Biochemist: Which surface of the periplasmic mercury ion-binding protein does this nanobody cover? Here are the sequences, each numbered sequentially rather than by an antibody scheme.

Target: MSHEKTVLRWASVLSLLTAPTWASIQTVMLSVSSMNCPVCPITVKKALNKVPGVSKTNMNFEKRQAIVTFDDAKTSVDALTRATRDAGYPSVLAGSRNE

Starting nanobody: QVQLVESGGGLVQAGGSLRLSCAASGRTDGILATGWFRQAQGKEREFVATITSYDDKTYYTNSVKGRFTISRDDATNTVYLQMNSLKPEDTAIYYCAALLWWSPSTYREPSRYPYWGQGTQVTVSS

Modelled complex:
């Protein structure tokens, strides 16, 4: 019964490759409230820039925000927030919660 | 959640000027761009101009370039559309709209904007 698992793994890879690339560049704002030091944005920016598909990261320390431009065929907001969390700076997509 | 209120519409003679205002209130912290669409009688809503909140970069439809200027005031959460050299074909209901996700390929599409104002009428007499 292992063939079904193999097919599912291949299908998952193919689904990523079939995402529409022509409408795939997005910019979102992440709220990173845990940035409480002047050098914190450097760590957050490095973490976001390592995510495959991220092309631009702008930090605003005063507003505790990261503005991230990325290819949504290669990555996702979940991958962005995971990257900042793994770097020690949990974040959320601004405006997507009942804020 | 986000409320947008337009003001500044009215009747003006061709060649005149108007300034539209769009005040945003509520949970405005996630807005990446605020802009203007217009809808003339019997036509579909069309893109006019937008400004991105994080870098103040401006975008215009070709028919208004050089005549319309979009700007924003972060302190008051207000976006302005200065409309100069108005023409009768600029007559429309002007809507303020805000979006949370910026895409350079889709920012002109009304369907990408989750928040809209009520509209303000601009009438340009010949």

Structural biologist: It mainly covers the target's strand from Ile25 to Met29, along with neighbors such as Ile67 and Leu93. Every structure and outcome here is computed, not measured.

Biochemist: The first mutant changes the binder's Asp29 to Ala and Arg112 to Leu. Asp29 grazes the target's Met29 and Gln65, while Arg112 has no lasting contact.

Structural biologist: Predicted affinity decreases, and no reliable pose emerges. Such sparse contacts don't explain the loss, so the starting design remains the current lead.

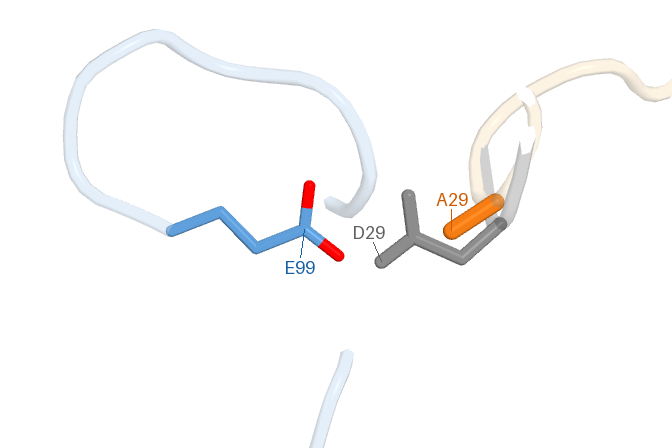
Asp29 to Ala near the target's Glu99, with old side chains gray, new ones orange and target residues blue. These views use one predicted model apiece and draw its polar contacts as dashes; the description keeps to bonds found in a majority of the models.

Biochemist: Next are Gly30 to Gln in CDR1 and Tyr54 to Trp in CDR2. The glycine skims the target's Met29, Ala94 and Gly95, and the tyrosine rests against Thr27 and Ile67.

Structural biologist: The pair is predicted to boost binding greatly, and both replacements carry forward. Gln30 meets the target's Ala94 and hydrogen-bonds to Glu99, while Trp54 keeps the tyrosine's partners. The binder's Asp29 also gains a hydrogen bond to Gln65, and its Leu32 reaches Ile67. Larger side chains probably fill the interface better, though I can't divide the credit.

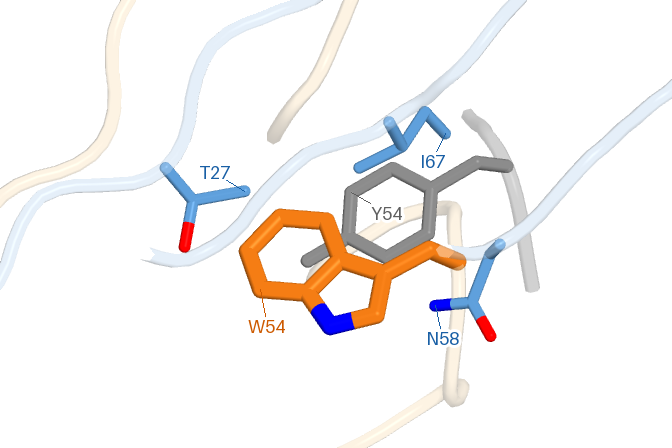
Tyr54 to Trp, with the target's Thr27, Asn58 and Ile67.

Biochemist: What about Trp101 to Arg with Ser103 to Lys, in CDR3? Trp101 hydrogen-bonds to the target's Gln26 and contacts Val28, Val77 and Leu93. Ser103 brushes Ala23, Ile25 and Gln26.

Structural biologist: Predicted affinity is higher, making this the current lead. Arg101 retains Gln26 and Val28 but gives up Val77 and Leu93, and Lys103 lies against Gln26. Long side chains with polar tips may suit the area around that glutamine, but either replacement could be responsible.

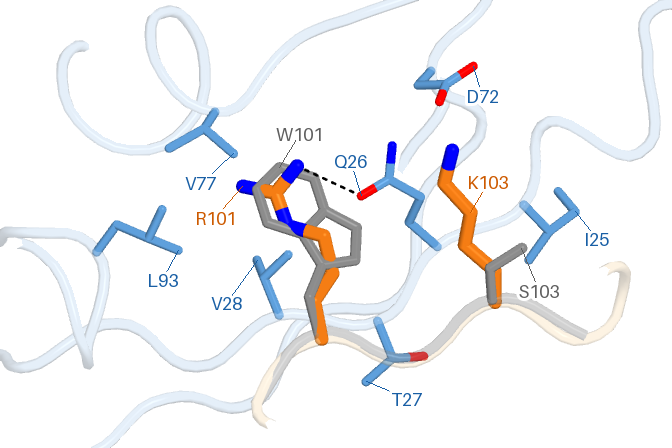
Trp101 to Arg and Ser103 to Lys, with target residues including Gln26, Val28, Val77 and Leu93.

Biochemist: Now Trp102 to Ser and Ser105 to Tyr. Trp102 leans on the target's Thr27, and their backbones share a hydrogen bond. Ser105 contacts Ala23.

Structural biologist: They are predicted to be strongly deleterious, with no dependable pose. Serine can make the same backbone bond, so the missing ring or the added bulk at 105 is a likelier cause.

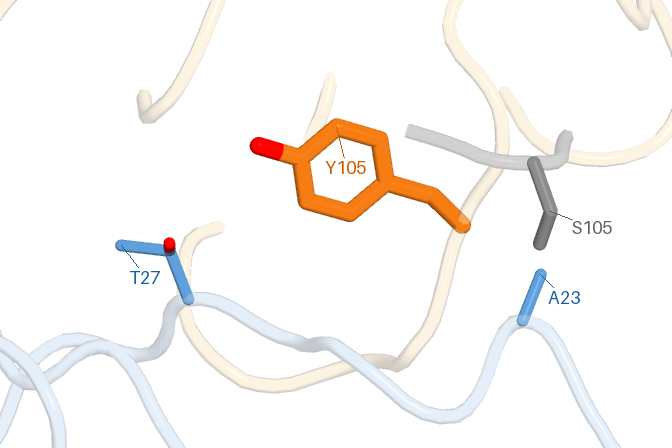
Ser105 to Tyr, overlaid on the earlier pose, with the target's Ala23 and Thr27.

Biochemist: How does Arg101 to Ala with Pro104 to Ser fare? Arg101 engages the target's Gln26 and Val28, and Pro104 sits against Ile25.

Structural biologist: That is predicted to diminish binding. Ala101 only grazes Thr27 and Val28. Ser104 hydrogen-bonds to the target's Ile25 backbone and Lys103 gains a salt bridge to its Asp72, but the binder's Asp29 and Ser105 lose contacts. The new bonds apparently don't make up for the lost contacts or proline's rigidity.

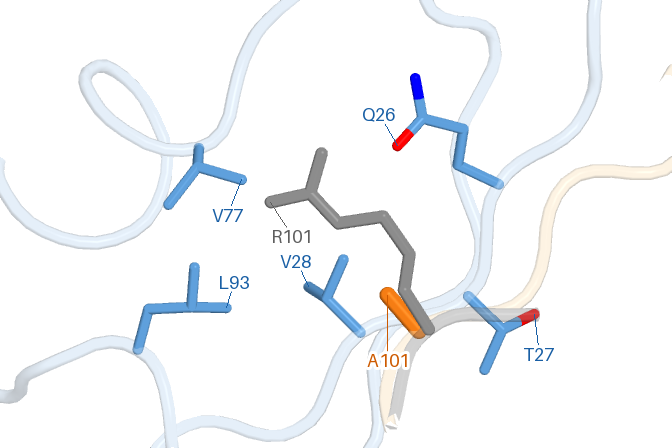
Arg101 to Ala, with target residues including Gln26, Thr27 and Val28.

Biochemist: Take Leu32 to Met and Lys103 to Ile. Leu32, in CDR1, nestles among the target's Thr27, Val28, Met29 and Ile67, while Lys103 touches Gln26.

Structural biologist: Predicted affinity is much lower. Met32 keeps the strand contacts but misses Ile67, and Ile103 still meets Gln26. The binder's Gln30 gains Gly95, while its Ser105 loses Ala23. Leucine's branched shape or lysine's charge may matter, though these modest shifts hardly explain so large a drop.

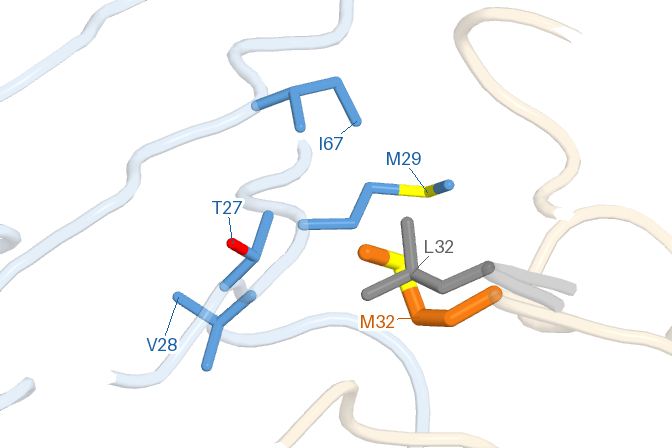
Leu32 to Met, with the target's Thr27, Val28, Met29 and Ile67.

Biochemist: And Leu32 to Tyr with Pro104 to Arg? That alters the same leucine and the proline against the target's Ile25.

Structural biologist: The combination is predicted to be very harmful, and its placement is uncertain. Tyrosine could crowd the strand, or arginine could loosen a loop that proline stiffens.

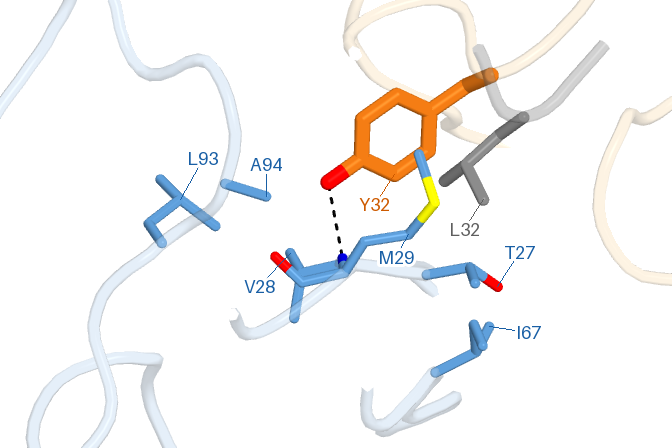
Leu32 to Tyr, with target residues including Thr27, Val28, Met29 and Ile67.

Biochemist: Then comes Gln30 to Leu alone. In the current lead, this glutamine just rests on the target's Ala94.

Structural biologist: Predicted affinity increases, and Leu30 carries forward. It covers both Ala94 and Gly95. The glutamine's earlier hydrogen bond to Glu99 is already absent, so a nonpolar side chain probably suits these small loop residues at little cost.

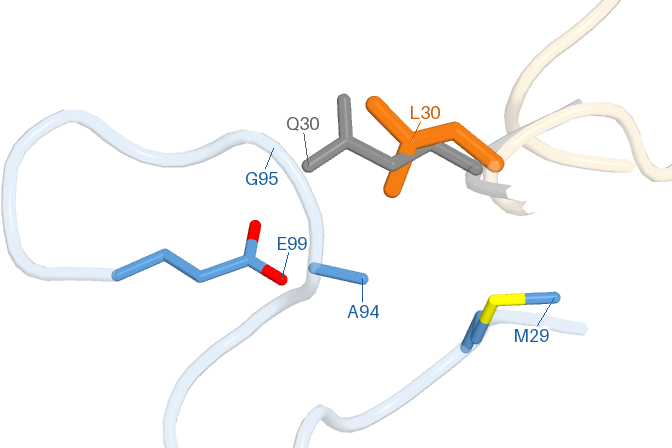
Gln30 to Leu, with the target's Met29, Ala94, Gly95 and Glu99.

Biochemist: What happens with Leu32 to Val and Trp102 to Gln? Both original residues contact the target's Thr27.

Structural biologist: Predicted affinity decreases sharply, leaving no trustworthy pose. Valine is shorter and glutamine lacks the ring, so either could leave the strand poorly covered.

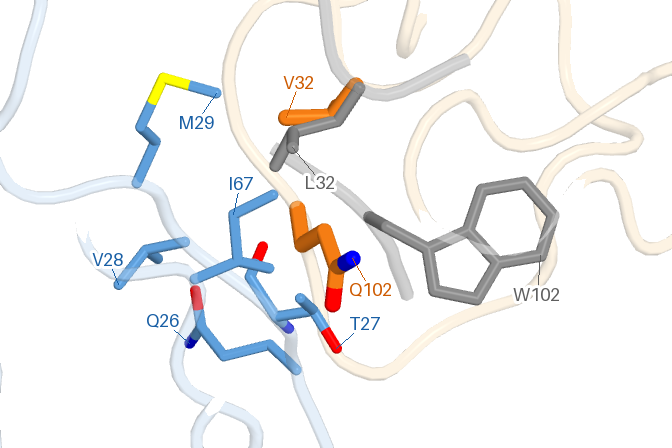
Leu32 to Val and Trp102 to Gln, overlaid on the earlier pose, with the target's Gln26 to Met29 and Ile67.

Biochemist: Another mutant pairs Leu32 to Gln with Ser105 to Asp. Leu32 has its usual partners, and Ser105 now only brushes the target's Ala23.

Structural biologist: It is predicted to diminish binding severely, and the pose is unresolved. An amide may sit badly in leucine's largely nonpolar surroundings, though the new charge could contribute.

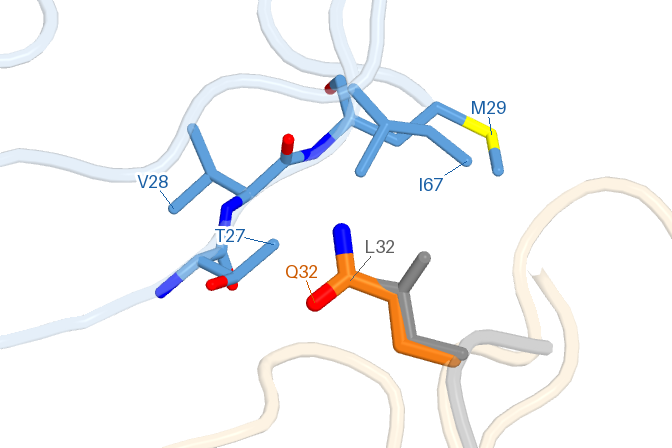
Leu32 to Gln, overlaid on the earlier pose, with the target's Thr27, Val28, Met29 and Ile67.

Biochemist: Consider the binder's Arg27 to Ser with Leu32 to Arg. Arg27 forms a salt bridge with the target's Glu99, while Leu32 lies on the strand.

Structural biologist: Predicted affinity is far lower, without a credible pose. Serine can't form that salt bridge, and burying a charge at 32 is probably costly too.

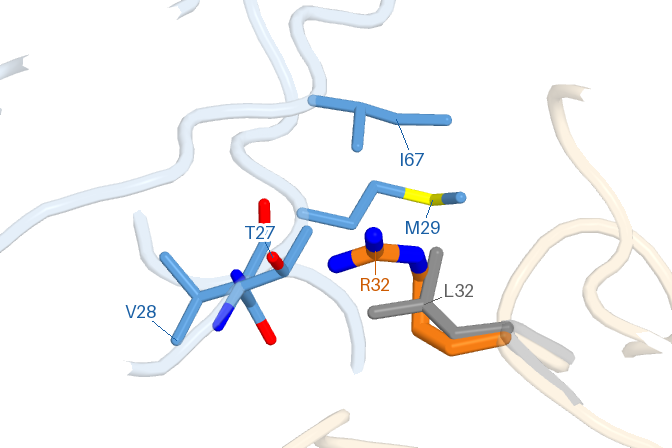
Leu32 to Arg, overlaid on the earlier pose, with the target's Thr27, Val28, Met29 and Ile67.

Biochemist: What if that Glu99 partner changes alone, Arg27 to Asn?

Structural biologist: The replacement is predicted to be harmful. Asn27 makes no lasting contact, and the binder's Asp29 trades its hydrogen bond with the target's Gln65 for a salt bridge with Lys63. With just one replacement, this is more direct evidence that arginine's reach and charge help.

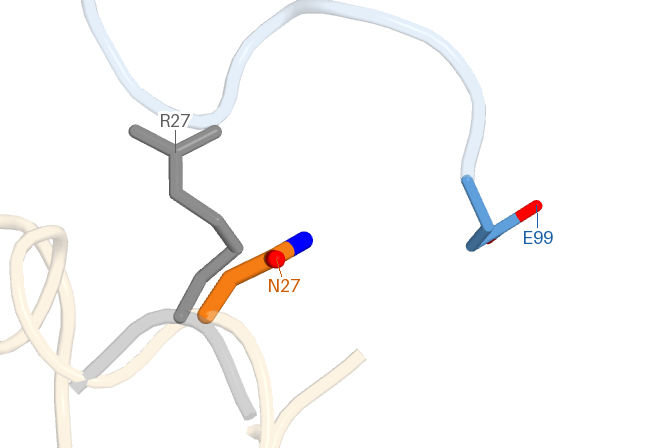
Arg27 to Asn, with the target's Glu99.

Biochemist: How about Trp54 to Ser and Ser105 to Phe? Trp54 covers the target's Thr27 and Ile67, and Ser105 skims Ala23.

Structural biologist: Together they are predicted to be highly deleterious, and the binder can't be placed reliably. Losing the aromatic surface probably leaves a gap, although phenylalanine might also fit poorly.

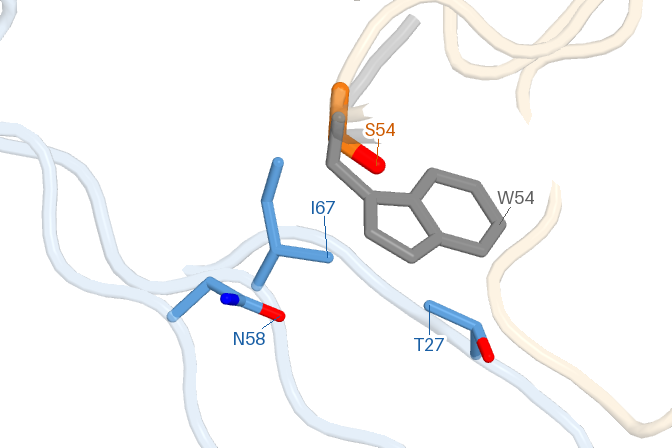
Trp54 to Ser, overlaid on the earlier pose, with the target's Thr27, Asn58 and Ile67.

Biochemist: Next, Asp29 to Glu and Leu32 to Phe. Asp29 hydrogen-bonds to the target's Gln65 and sits near the like-charged Glu99. Leu32 spans the strand and Ile67.

Structural biologist: Predicted affinity decreases steeply, with no convincing pose. Both replacements keep the general chemistry but add size, so the fit may be tight at one or both positions.

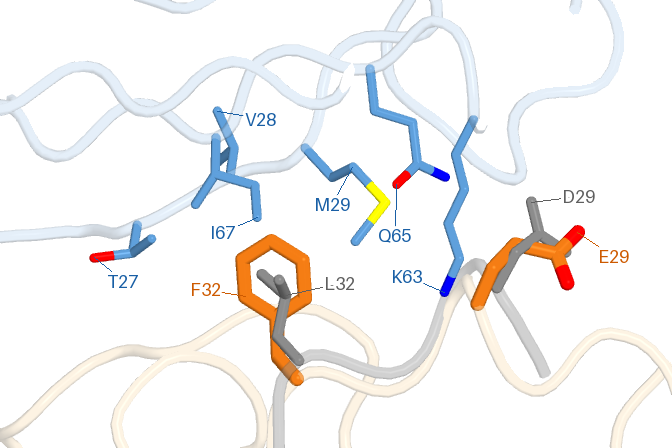
Asp29 to Glu and Leu32 to Phe, with target residues including Met29, Lys63, Gln65 and Ile67.

Biochemist: And Leu30 to Phe with Leu32 to Tyr? Leu30 covers the target's Ala94 and Gly95, close to Leu32's site on the strand.

Structural biologist: The mutant is predicted to be very harmful, again without a settled pose. Tyr32 appears in an earlier large loss, so it is a suspect, and Phe30 can't be judged separately.

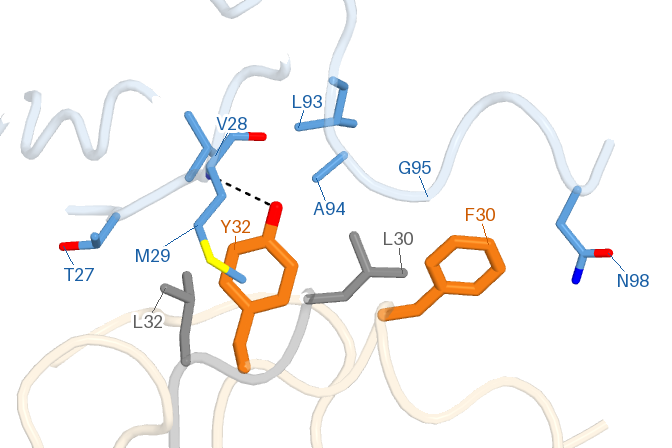
Leu30 to Phe and Leu32 to Tyr, with target residues including Val28, Met29, Ala94 and Gly95.

Biochemist: What of Leu32 to Glu and Trp102 to Pro? Both originals touch the target's Thr27, Trp102 partly through its backbone.

Structural biologist: Predicted affinity is much lower, and no clear pose forms. Proline has no backbone NH to donate and may distort the pairing, while glutamate would bring charge into a mostly nonpolar spot.

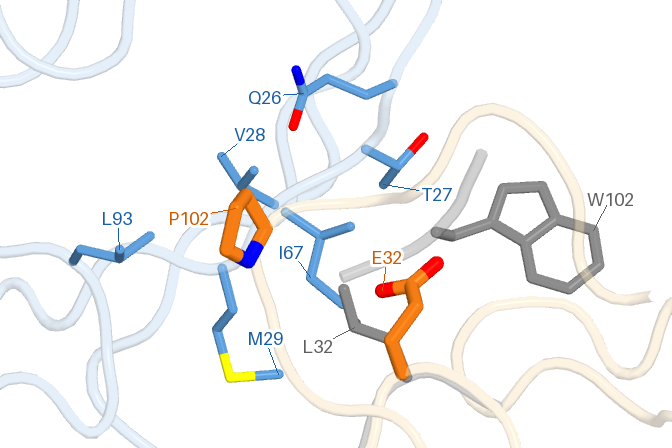
Leu32 to Glu and Trp102 to Pro, overlaid on the earlier pose, with target residues including Thr27, Val28 and Ile67.

Biochemist: Now Lys57 to Glu, in CDR2, where the lysine has no persistent target contact.

Structural biologist: That is predicted to be neutral, and the current lead stays. Glu57 also remains clear of the target, which likely explains why reversing the charge matters so little.

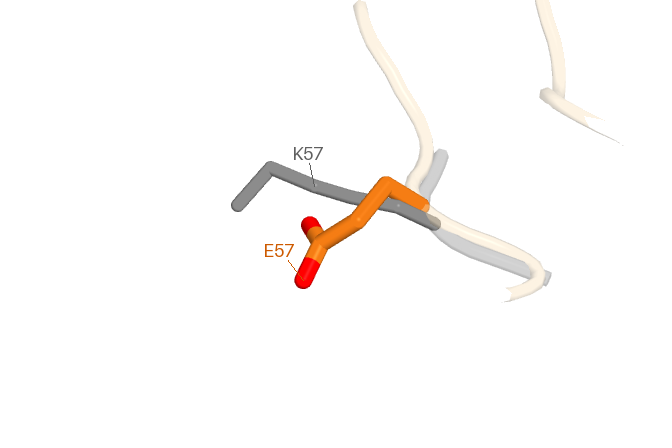
Lys57 to Glu, with no target residue close enough to draw.

Biochemist: What about Arg101 to Glu with Ser105 to Asn? Arg101 holds the target's Gln26 and Val28, and Ser105 grazes Ala23.

Structural biologist: They are predicted to diminish binding greatly. Glu101 merely brushes Gln26 and Thr27, and Asn105 skims Trp22 and Ala23. Like alanine, glutamate lacks the Gln26 hydrogen bond that tryptophan and arginine both make, which may explain part of the loss.

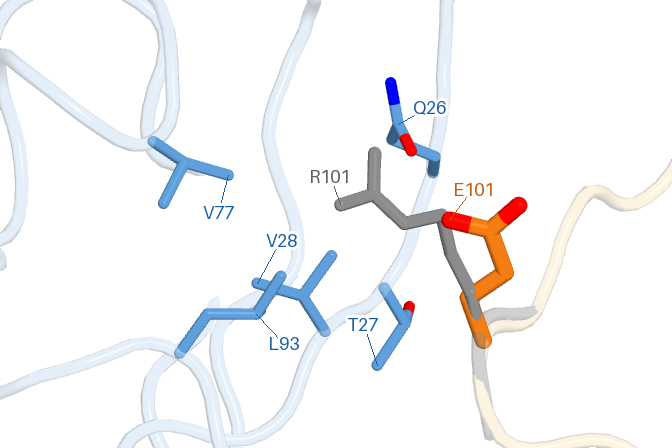
Arg101 to Glu, with target residues including Gln26, Thr27 and Val28.

Biochemist: Which design comes out best overall?

Structural biologist: The one combining Gly30 to Leu, Tyr54 to Trp, Trp101 to Arg and Ser103 to Lys. Its interface is confidently modelled, and its predicted affinity is far higher than at the start.

Final nanobody: QVQLVESGGGLVQAGGSLRLSCAASGRTDLILATGWFRQAQGKEREFVATITSWDDKTYYTNSVKGRFTISRDDATNTVYLQMNSLKPEDTAIYYCAALLRWKPSTYREPSRYPYWGQGTQVTVSS

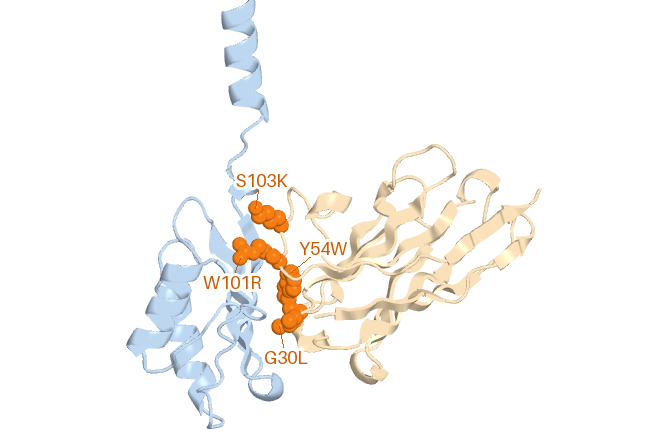
The whole final complex, with the target pale blue, the binder pale orange and side chains that differ from the start as orange spheres.

Biochemist: So what does this target want from a binder?

Structural biologist: The predictions favor close coverage of its Ile25 to Met29 strand and the nearby Ile67. On the binder, that means leucine at 32, large aromatics at 54 and 102, backbone pairing at 102 and proline at 104. They also favor a long hydrogen-bond donor at 101 and lysine at 103, both beside the target's Gln26. Single replacements give the clearest support for nonpolar Leu30 over the target's Ala94 and Gly95, and for Arg27 opposite its Glu99.

The predictions argue against replacing the binder's Leu32, shrinking 54 or 102, putting alanine or glutamate at 101, altering Asp29 or enlarging Ser105. Those warnings all rest on paired replacements, so the cost of each alone remains uncertain.